The binder covers a surface of small ribosomal subunit protein uS9 made of the start of its chain, neighbouring strands and the loops around them. This surface offers exposed backbone and a mix of hydrophobic and charged side chains.

Target sequence: MAEKITQYLGTGRRKTSVARVRLIPGGQGVEINGKAMDEYFGGRAILSRIVEQPLALTETLNKFAVKVNVVGGGNSGQAGAIRHGVARALLLADESLKEALREAGFLTRDSRMVERKKYGKKKARRSPQFSKR

Starting binder, a nanobody: QVQLVESGGGVVQAGGSLRLSCAASGSTSSITNMAWYRQAPGNVRRLVAAISTSSGSTNYEDSVRGRFTISRDNAENTVSLQMNSLKPEDTAIYYCNVVFRGGPPGEYYRSWGQGTQVTVSS

Computed backbone of the complex, before any changes:
């Protein structure tokens, strides 16, 4: 008898790219817009690695099949959007992953290395924290 | 709907080999992932190996990597697990599993086989 799978959904964004990510427990592999990830990114391993970063960090690569619908922007922006969506979906699947994902900066849509801006002027402090508070 | 029929389990001495097979029928074009799980006495069911039907990419539990090989035959909708260099700790009930798209968009389902026993004697 077939069982409906509880999926974990996350929307990610980077520049003009928007990714809707579904994590499906019990599977493996990443599919983007109906294609295997390596095919989608034309074999560019760096982009595939970006998408897999949250799964690798949390040691969950072998726990989920990842299905993605992404629109807008180029492949680099799309990889960032997907990474963001994967991290948000992982948080729904297991809230205990929050600190690791936040420290790595995967829960913010724009994890730039330079200073930030949020208090008026980004008095950016050299903090080891990637996400803001 | 997808139905699964497993075969190939049995008793084998340590160091030996077995090949498990699982034939899928029904709405097989909707299958996106095929996998083998196992459950040893007193333990939860755990993933052993999985294969994506779109890319052919595979994933293995660390303890079987290099000894087990998952493969599929697209024409027959069959997934197999070649188990080499078997150890007593590989003793378990092995279950075939598939993930497939349901009728409603965005919905995914899984089906399990009945399980086949693998016993590895020392």
């Amino acid at each position: 008898m077939a069982e409906k799978i509880t999926q974990y959904l996350g929307t990610g964004r980077r520049k003009t790219s928007v990714a809707r990510v579904r994590l499906i427990p019990g599977g493996q592999g990443v599919e983007i817009n109906g294609k295997a990830m390596d095919e989608y990114f034309g074999g560019r391993a760096i982009l595939s690695r970006i998408v897999e970063q949250p799964l690798a960090l949390t040691e969950t690569l072998n726990k989920f099949a990842v299905k993605v619908n992404v629109v807008g922007g180029g492949n680099s922006g799309q990889a960032g959007a997907i990474r963001h969506g994967v991290a948000r979906a992982l948080l729904l699947a297991d809230e205990s992953l929050k600190e690791a994902l936040r420290e790595a900066g995967f829960l913010t849509r724009d994890s730039r290395m330079v200073e930030r801006k949020k208090y008026g002027k980004k008095k950016a402090r050299r903090s080891p924290q990637f996400s803001k508070r | 709907q997808v139905q699964l029929v497993e075969s190939g389990g049995g008793v084998v001495q340590a160091g030996g080999s077995l090949r498990l097979s699982c034939a899928a029928s029904g709405s097989t074009s909707s299958i996106t992932n095929m996998a083998w799980y196992r459950q040893a006495p007193g333990n939860v069911r755990r993933l052993v190996a999985a294969i994506s039907t779109s890319s052919g990419s595979t994933n293995y539990e660390d303890s079987v990597r290099g000894r087990f090989t998952i493969s599929r035959d697209n024409a027959e909708n069959t997934v197999s697990l070649q188990m080499n260099s078997l150890k007593p700790e590989d003793t378990a009930i092995y279950y075939c599993n598939v993930v497939f798209r349901g009728g409603p968009p965005g919905e995914y389902y899984r089906s399990w086989g009945q399980g086949t026993q693998v016993t590895v004697s020392s």

Every structure and binding outcome here comes from computational prediction, and none is measured in an assay. Numbering runs sequentially along each chain, without an antibody scheme. All mutations are in the binder, and each variant is compared with its parent, the best design up to that point.

## Position 58

Problem: Is the threonine 58 to valine variant a stronger or weaker binder than the parent?

Solution: Neither; it is predicted to be about on par. Both side chains only graze the target's Gln28 from CDR2, so the threonine hydroxyl seems dispensable. The parent stays.

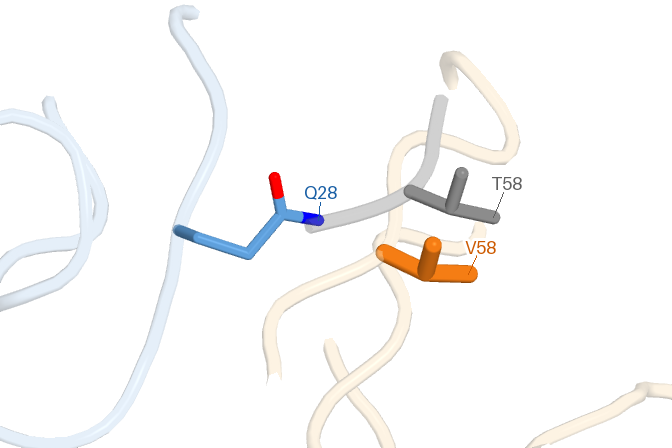
Threonine 58 to valine near Gln28, with the old side chain gray, the new one orange and target residues blue. In every panel, a dashed line is a polar contact in that particular model; only those that persist from model to model count as bonds in the text.

## Positions 59 and 108

Problem: Do asparagine 59 to lysine and tyrosine 108 to lysine together affect binding?

Solution: They seem to: predicted binding weakens greatly. In the parent, Asn59 rests against the target's Gln28 and Asn62, while Tyr108 in CDR3 pairs its backbone with the target's Ile5 and lies on Ile24 and Lys67. The variant cannot be placed reliably. A positive charge beside the target's Lys67 may be unwelcome, but neither mutation is tested alone.

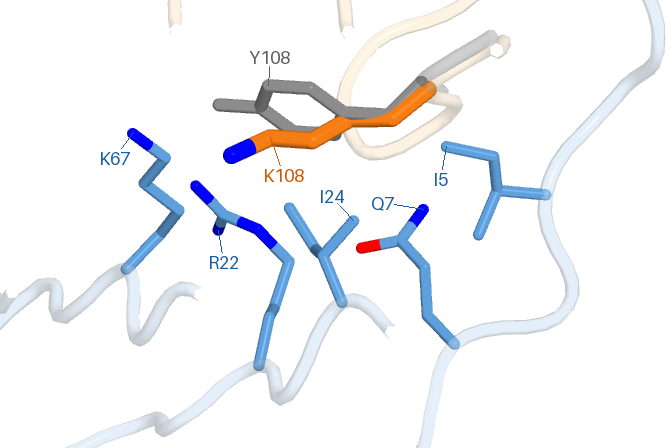
Tyrosine 108 to lysine, overlaid on the parent's pose, near the target's Ile5, Ile24 and Lys67.

## Positions 55 and 108

Problem: Suppose we introduce serine 55 to histidine and tyrosine 108 to isoleucine. What happens to binding?

Solution: Predicted binding decreases. Ser55 in CDR2 only brushes the target's Ala36, and isoleucine lacks the flat ring that Tyr108 lays on the target's Ile24 and Lys67. The variant's pose is uncertain, and either mutation could be responsible.

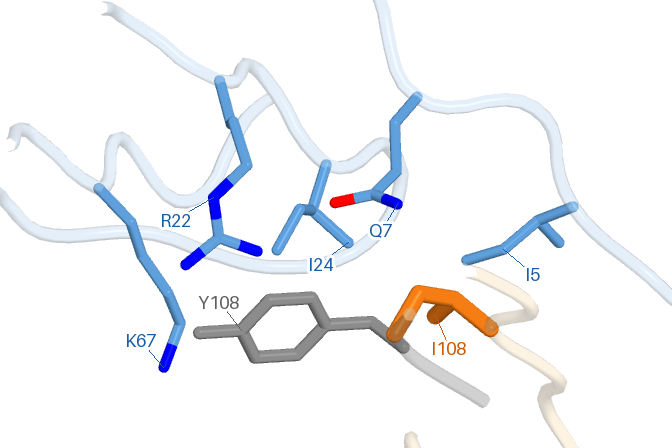
Tyrosine 108 to isoleucine near the target's Ile5, Ile24 and Lys67.

## Position 99

Problem: Does valine 99 to alanine make a stronger or weaker binder?

Solution: Weaker, by prediction. Val99 in CDR3 leans on the target's Ile5. Alanine is probably too short to keep that hydrophobic contact, though no dependable pose emerges to confirm it.

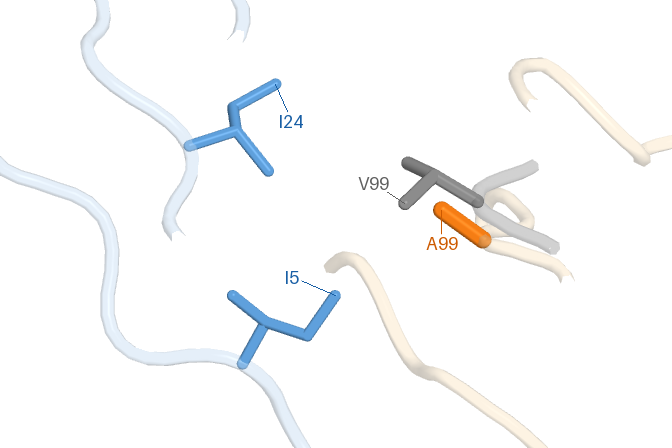
Valine 99 to alanine near the target's Ile5 and Ile24.

## Position 110

Problem: Does arginine 110 to glutamine affect how the binder holds the target?

Solution: It seems to: modelled binding weakens. Arg110 in CDR3 pairs its backbone with the target's Glu3, lies along Glu3 and Ile5, and hydrogen bonds to the backbone of Pro25. The shorter glutamine may not reach Pro25, but its pose is unresolved.

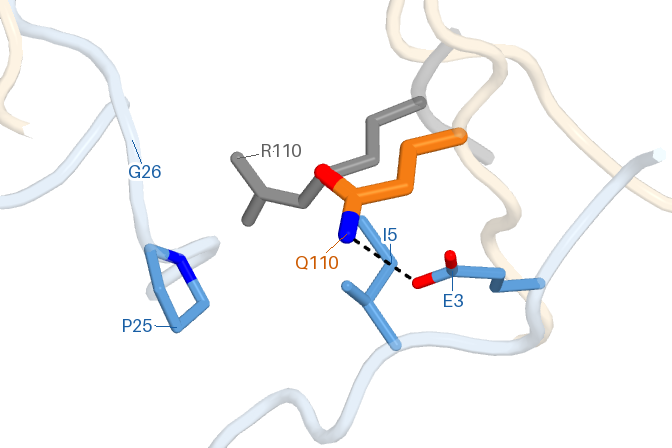
Arginine 110 to glutamine near the target's Glu3, Ile5 and Pro25.

## Position 59

Problem: What happens to binding if we introduce asparagine 59 to phenylalanine?

Solution: Predicted binding stays put. The ring touches the target's Gln28 and Asn62 just as asparagine does, and the binder's Tyr108 adds contact with the target's Ile5. This polar patch apparently tolerates bulk without rewarding it, and we keep the parent.

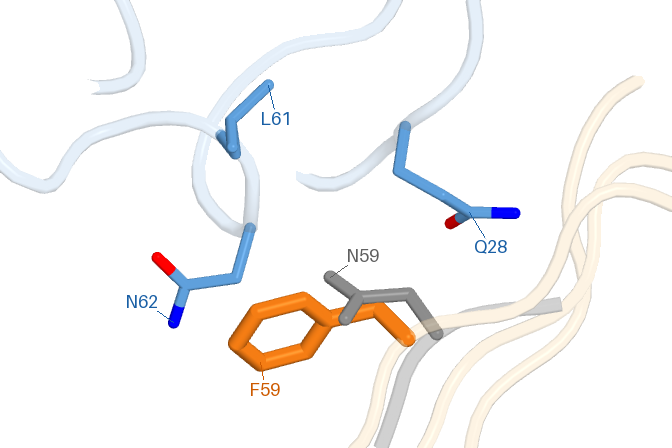
Asparagine 59 to phenylalanine near the target's Gln28 and Asn62.

## Position 55

Problem: Is the serine 55 to glutamine variant stronger or weaker than the parent?

Solution: It is predicted to be weaker, with no trustworthy pose. Serine's faint contact with the target's Ala36 does not explain this. Space may be tight here, which would also fit the earlier histidine variant.

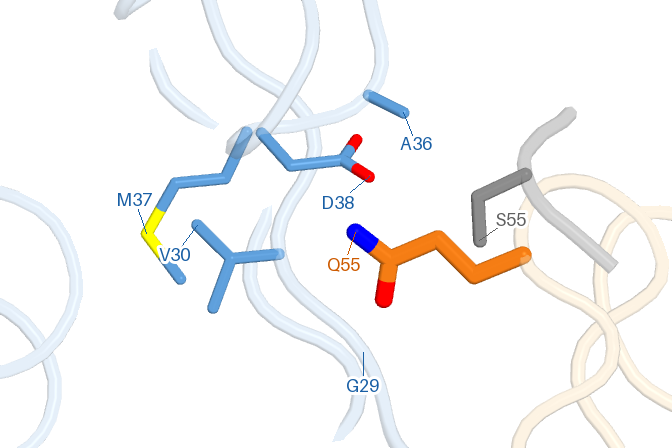
Serine 55 to glutamine near the target's Gly29, Ala36 and Asp38.

## Position 99

Problem: Does valine 99 to glutamine affect binding?

Solution: It seems to: predicted binding improves. Glutamine keeps valine's contact with the target's Ile5 and adds a hydrogen bond to the backbone of Pro25, while the binder's Arg110 gives up its own bond there. A carbon stem with an amide tip appears to suit a site where a hydrophobic side chain adjoins exposed backbone. This variant becomes the parent.

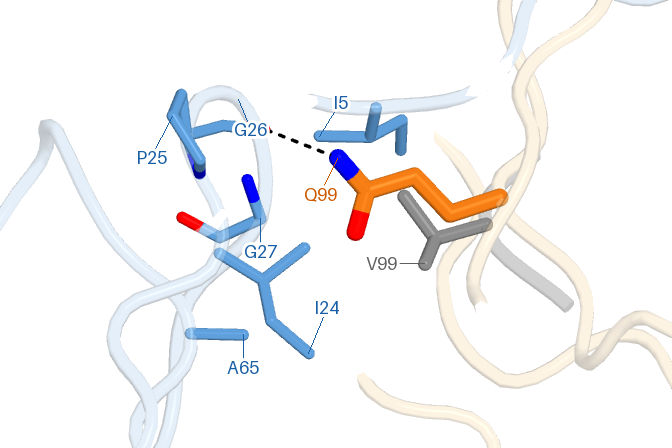
Valine 99 to glutamine near the target's Ile5, Ile24 and Pro25.

## Position 110

Problem: With Gln99 in place, what happens when we introduce arginine 110 to glutamine?

Solution: Computed binding stays put. Arginine's salt bridge to the target's Glu3 becomes a hydrogen bond, and the backbone pairing and Ile5 contact survive. Elsewhere, the binder's Asn59 gains a bond to the target's Asn62 backbone, while its Leu47 and Phe100 lose contacts. The mutation may be tolerated now because Gln99 has taken over the target's Pro25. Arg110 stays.

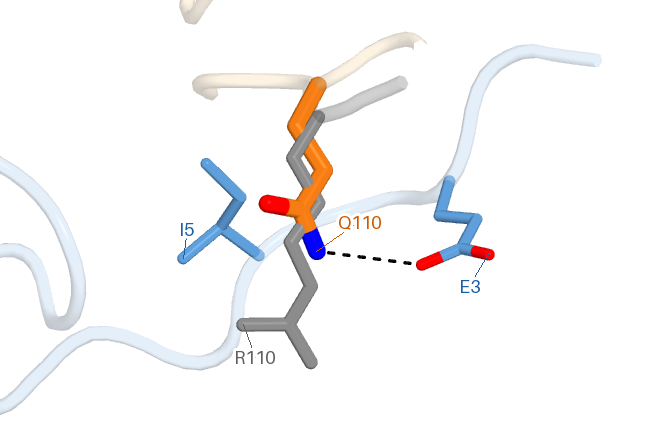
Arginine 110 to glutamine near the target's Glu3 and Ile5.

## Position 108

Problem: Does tyrosine 108 to histidine give a stronger or weaker binder?

Solution: Weaker, in the prediction. Histidine keeps the backbone pairing and touches the target's Ile5 and Ile24, but no longer reaches Lys67. Among other shifts, the binder's Asn33 loses its bond to the target's Gln28 backbone. The larger tyrosine ring probably covers this strand surface better, consistent with the lysine and isoleucine variants.

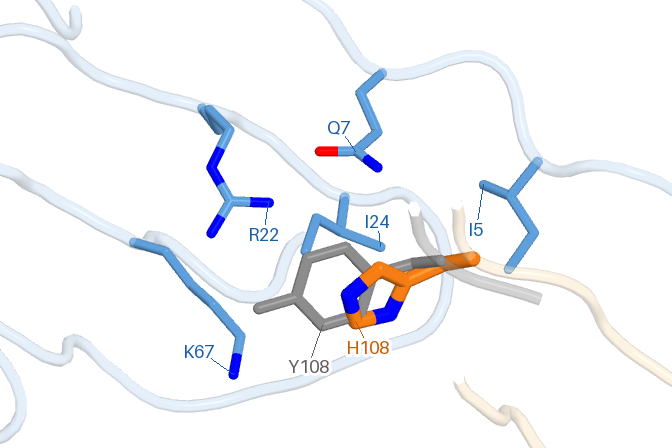
Tyrosine 108 to histidine near the target's Ile5, Ile24 and Lys67.

## Positions 30 and 99

Problem: Do serine 30 to glycine and glutamine 99 to arginine together affect binding?

Solution: They seem to: predicted binding weakens sharply, and the pose becomes unreliable. Ser30 in CDR1 has no lasting target contact, whereas Gln99 engages the target's Ile5 and Pro25. That makes arginine the likelier cause, although glycine could also loosen CDR1.

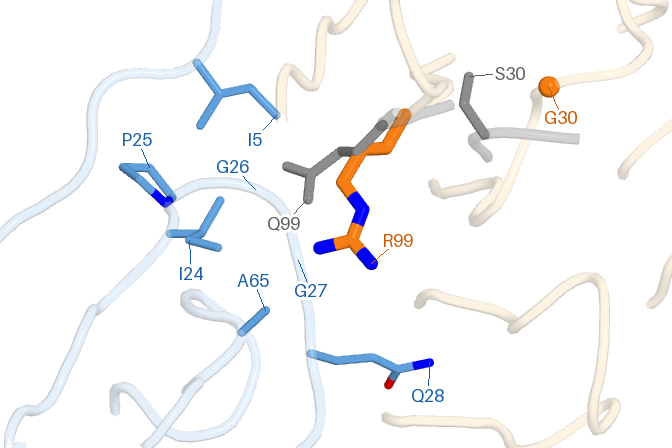
Glutamine 99 to arginine and serine 30 to glycine, with the target's Ile5, Pro25 and Gln28.

## Positions 54 and 109

Problem: Suppose we introduce serine 54 to leucine and tyrosine 109 to leucine. What happens?

Solution: Predicted binding increases. In CDR2, Ser54 hardly reaches the target's Glu31, but leucine settles against Glu31, Lys35 and Ala36, plausibly using the carbon stems of the charged pair. In CDR3, Leu109 covers the target's Ala2, Glu3 and Lys4 as tyrosine does. The binder's Trp112 gains a hydrogen bond to the target's Glu3, while its Leu47, Ser57 and Glu107 lose contacts. We cannot divide the credit, and both leucines enter the new parent.

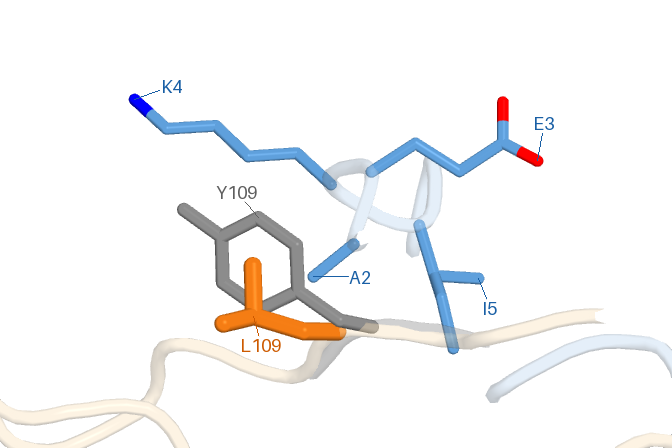
Tyrosine 109 to leucine near the target's Ala2, Glu3 and Lys4.

## Position 99

Problem: Is glutamine 99 to arginine alone stronger or weaker than the parent?

Solution: Far weaker, by prediction, and without a credible pose. Arginine is probably too long or too charged for the space glutamine fills between the target's Ile5 and Pro25. It could account for the earlier loss without help from Gly30.

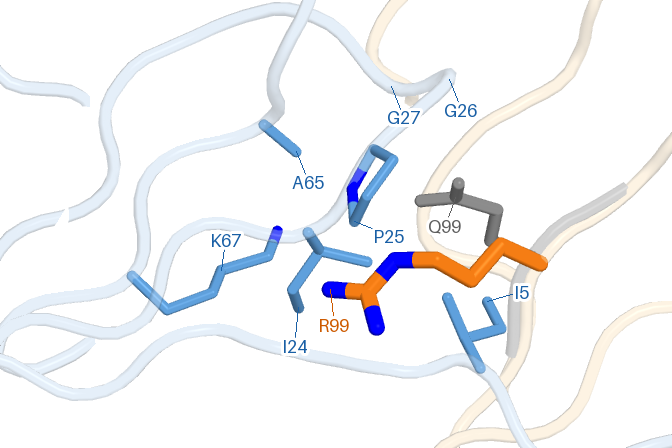
Glutamine 99 to arginine, overlaid on the parent's pose, near the target's Ile5, Ile24 and Pro25.

## Position 54

Problem: Does leucine 54 to histidine affect binding?

Solution: It seems to: modelled binding weakens greatly. Histidine still meets the target's Glu31 but loses Lys35 and Ala36. A rigid, polar ring apparently fits this patch less well than a branched hydrocarbon does.

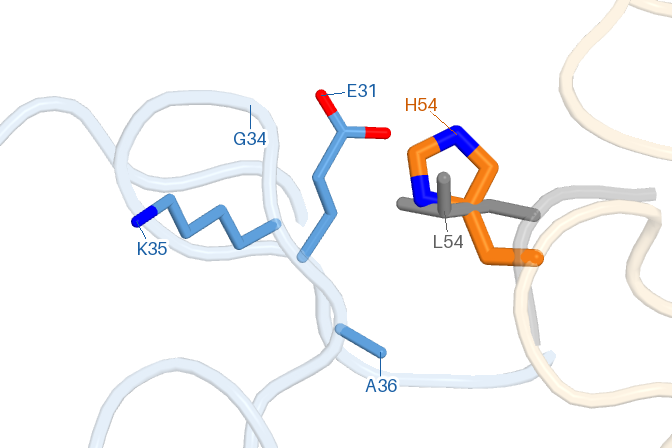
Leucine 54 to histidine near the target's Glu31, Lys35 and Ala36.

## Position 59

Problem: What happens when we introduce asparagine 59 to serine?

Solution: Predicted binding increases. Serine gives up asparagine's hydrogen bond to the target's Gln28 yet still touches Gln28 and Asn62, and the binder's framework Leu47 gains contact with the target's Gly26. A smaller residue may let the surfaces settle closer, although phenylalanine's earlier tolerance shows that size is not the whole explanation. Ser59 is carried forward.

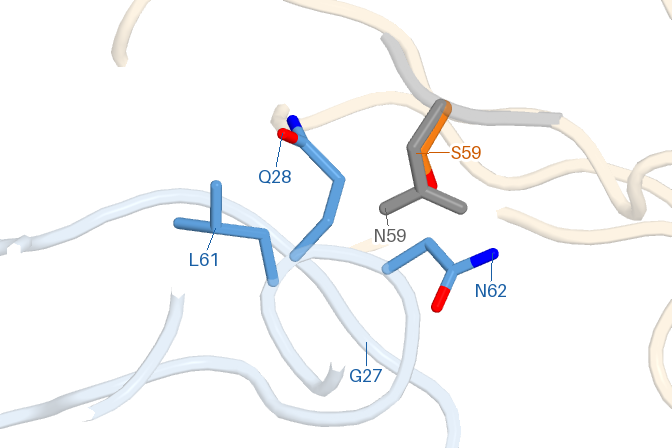
Asparagine 59 to serine near the target's Gln28 and Asn62.

## Position 110

Problem: Is the arginine 110 to isoleucine variant a stronger or weaker binder?

Solution: It is predicted to be weaker. Isoleucine keeps the backbone pairing with the target's Glu3 and still touches Glu3 and Ile5, but cannot form the salt bridge. The binder's Tyr108 gains contact with the target's Gln7 and Arg22 while losing its backbone pairing with Ile5, and the binder's Gly106 loses its bond to Gln7. Since glutamine is tolerated alongside Gln99, a polar tip may matter more here than charge.

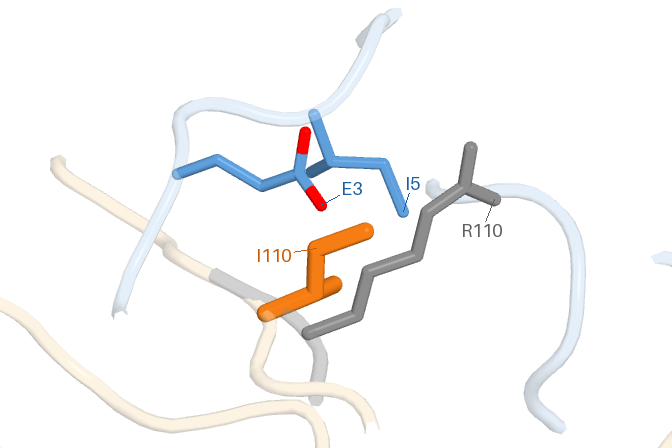
Arginine 110 to isoleucine near the target's Glu3 and Ile5.

## Position 111

Problem: Does serine 111 to tyrosine affect binding?

Solution: It doesn't appear to, in the prediction. Tyrosine lies against the target's Met1 and Ala2, which this CDR3 serine only skims, but the binder's Arg110 loses some contact with the target's Glu3. Covering a probably mobile chain end may be worth little. Ser111 stays.

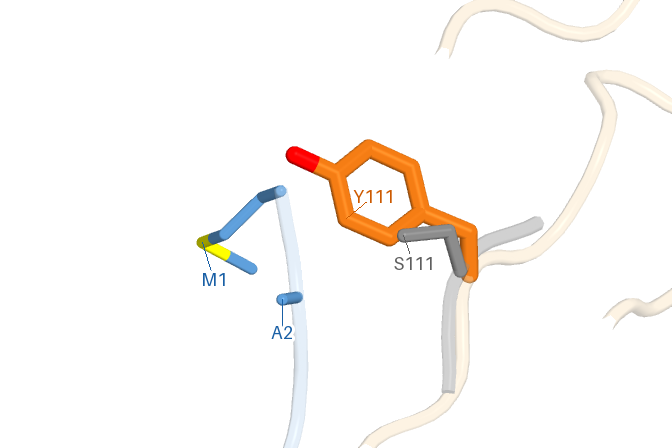
Serine 111 to tyrosine near the target's Met1 and Ala2.

## Position 99

Problem: Suppose we introduce glutamine 99 to serine. What happens to binding?

Solution: Predicted binding decreases sharply. Serine scarcely reaches the target's Ile5 and makes no bond to Pro25, and the binder's Arg110 loses its salt bridge to the target's Glu3. Polarity without reach seems insufficient, so the parent stands.

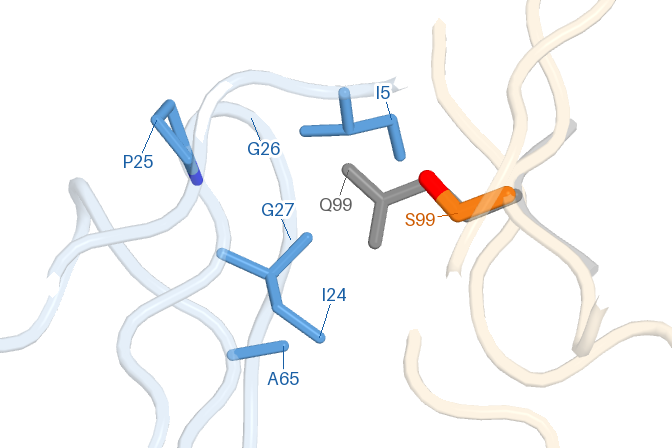
Glutamine 99 to serine near the target's Ile5 and Pro25.

## What the target asks of a binder

The best design carries serine 54 to leucine, asparagine 59 to serine, valine 99 to glutamine and tyrosine 109 to leucine. It is predicted to bind far better than the starting nanobody, with a confidently modelled interface.

Final sequence: QVQLVESGGGVVQAGGSLRLSCAASGSTSSITNMAWYRQAPGNVRRLVAAISTLSGSTSYEDSVRGRFTISRDNAENTVSLQMNSLKPEDTAIYYCNVQFRGGPPGEYLRSWGQGTQVTVSS

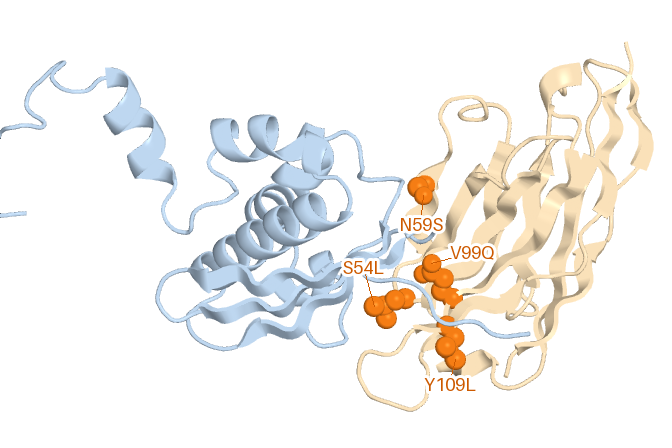
The final complex, with the target pale blue, the binder pale orange and side chains that differ from the start as orange spheres.

The predictions favor a CDR3 that pairs its backbone with the target's Glu3 and Ile5 through binder positions 110 and 108. Position 108 does best with a large aromatic ring over the target's Ile24 and Lys67, and position 110 with a long side chain offering Glu3 a polar tip. Position 99 prefers glutamine, which spans the target's Ile5 and the Pro25 backbone. Leucine serves at 109.

In CDR2, the predictions favor leucine at 54 against the target's Glu31, Lys35 and Ala36, and serine at 55 and 59. The binder's Asn33 and Ser57, never varied, hydrogen bond to the target's Gln28.

Added hydrophobic character at 58 or bulk at 111 brings no predicted gain. The changes to avoid are alanine, serine or arginine at 99, histidine at 54 or 108, glutamine at 55 and isoleucine at 110.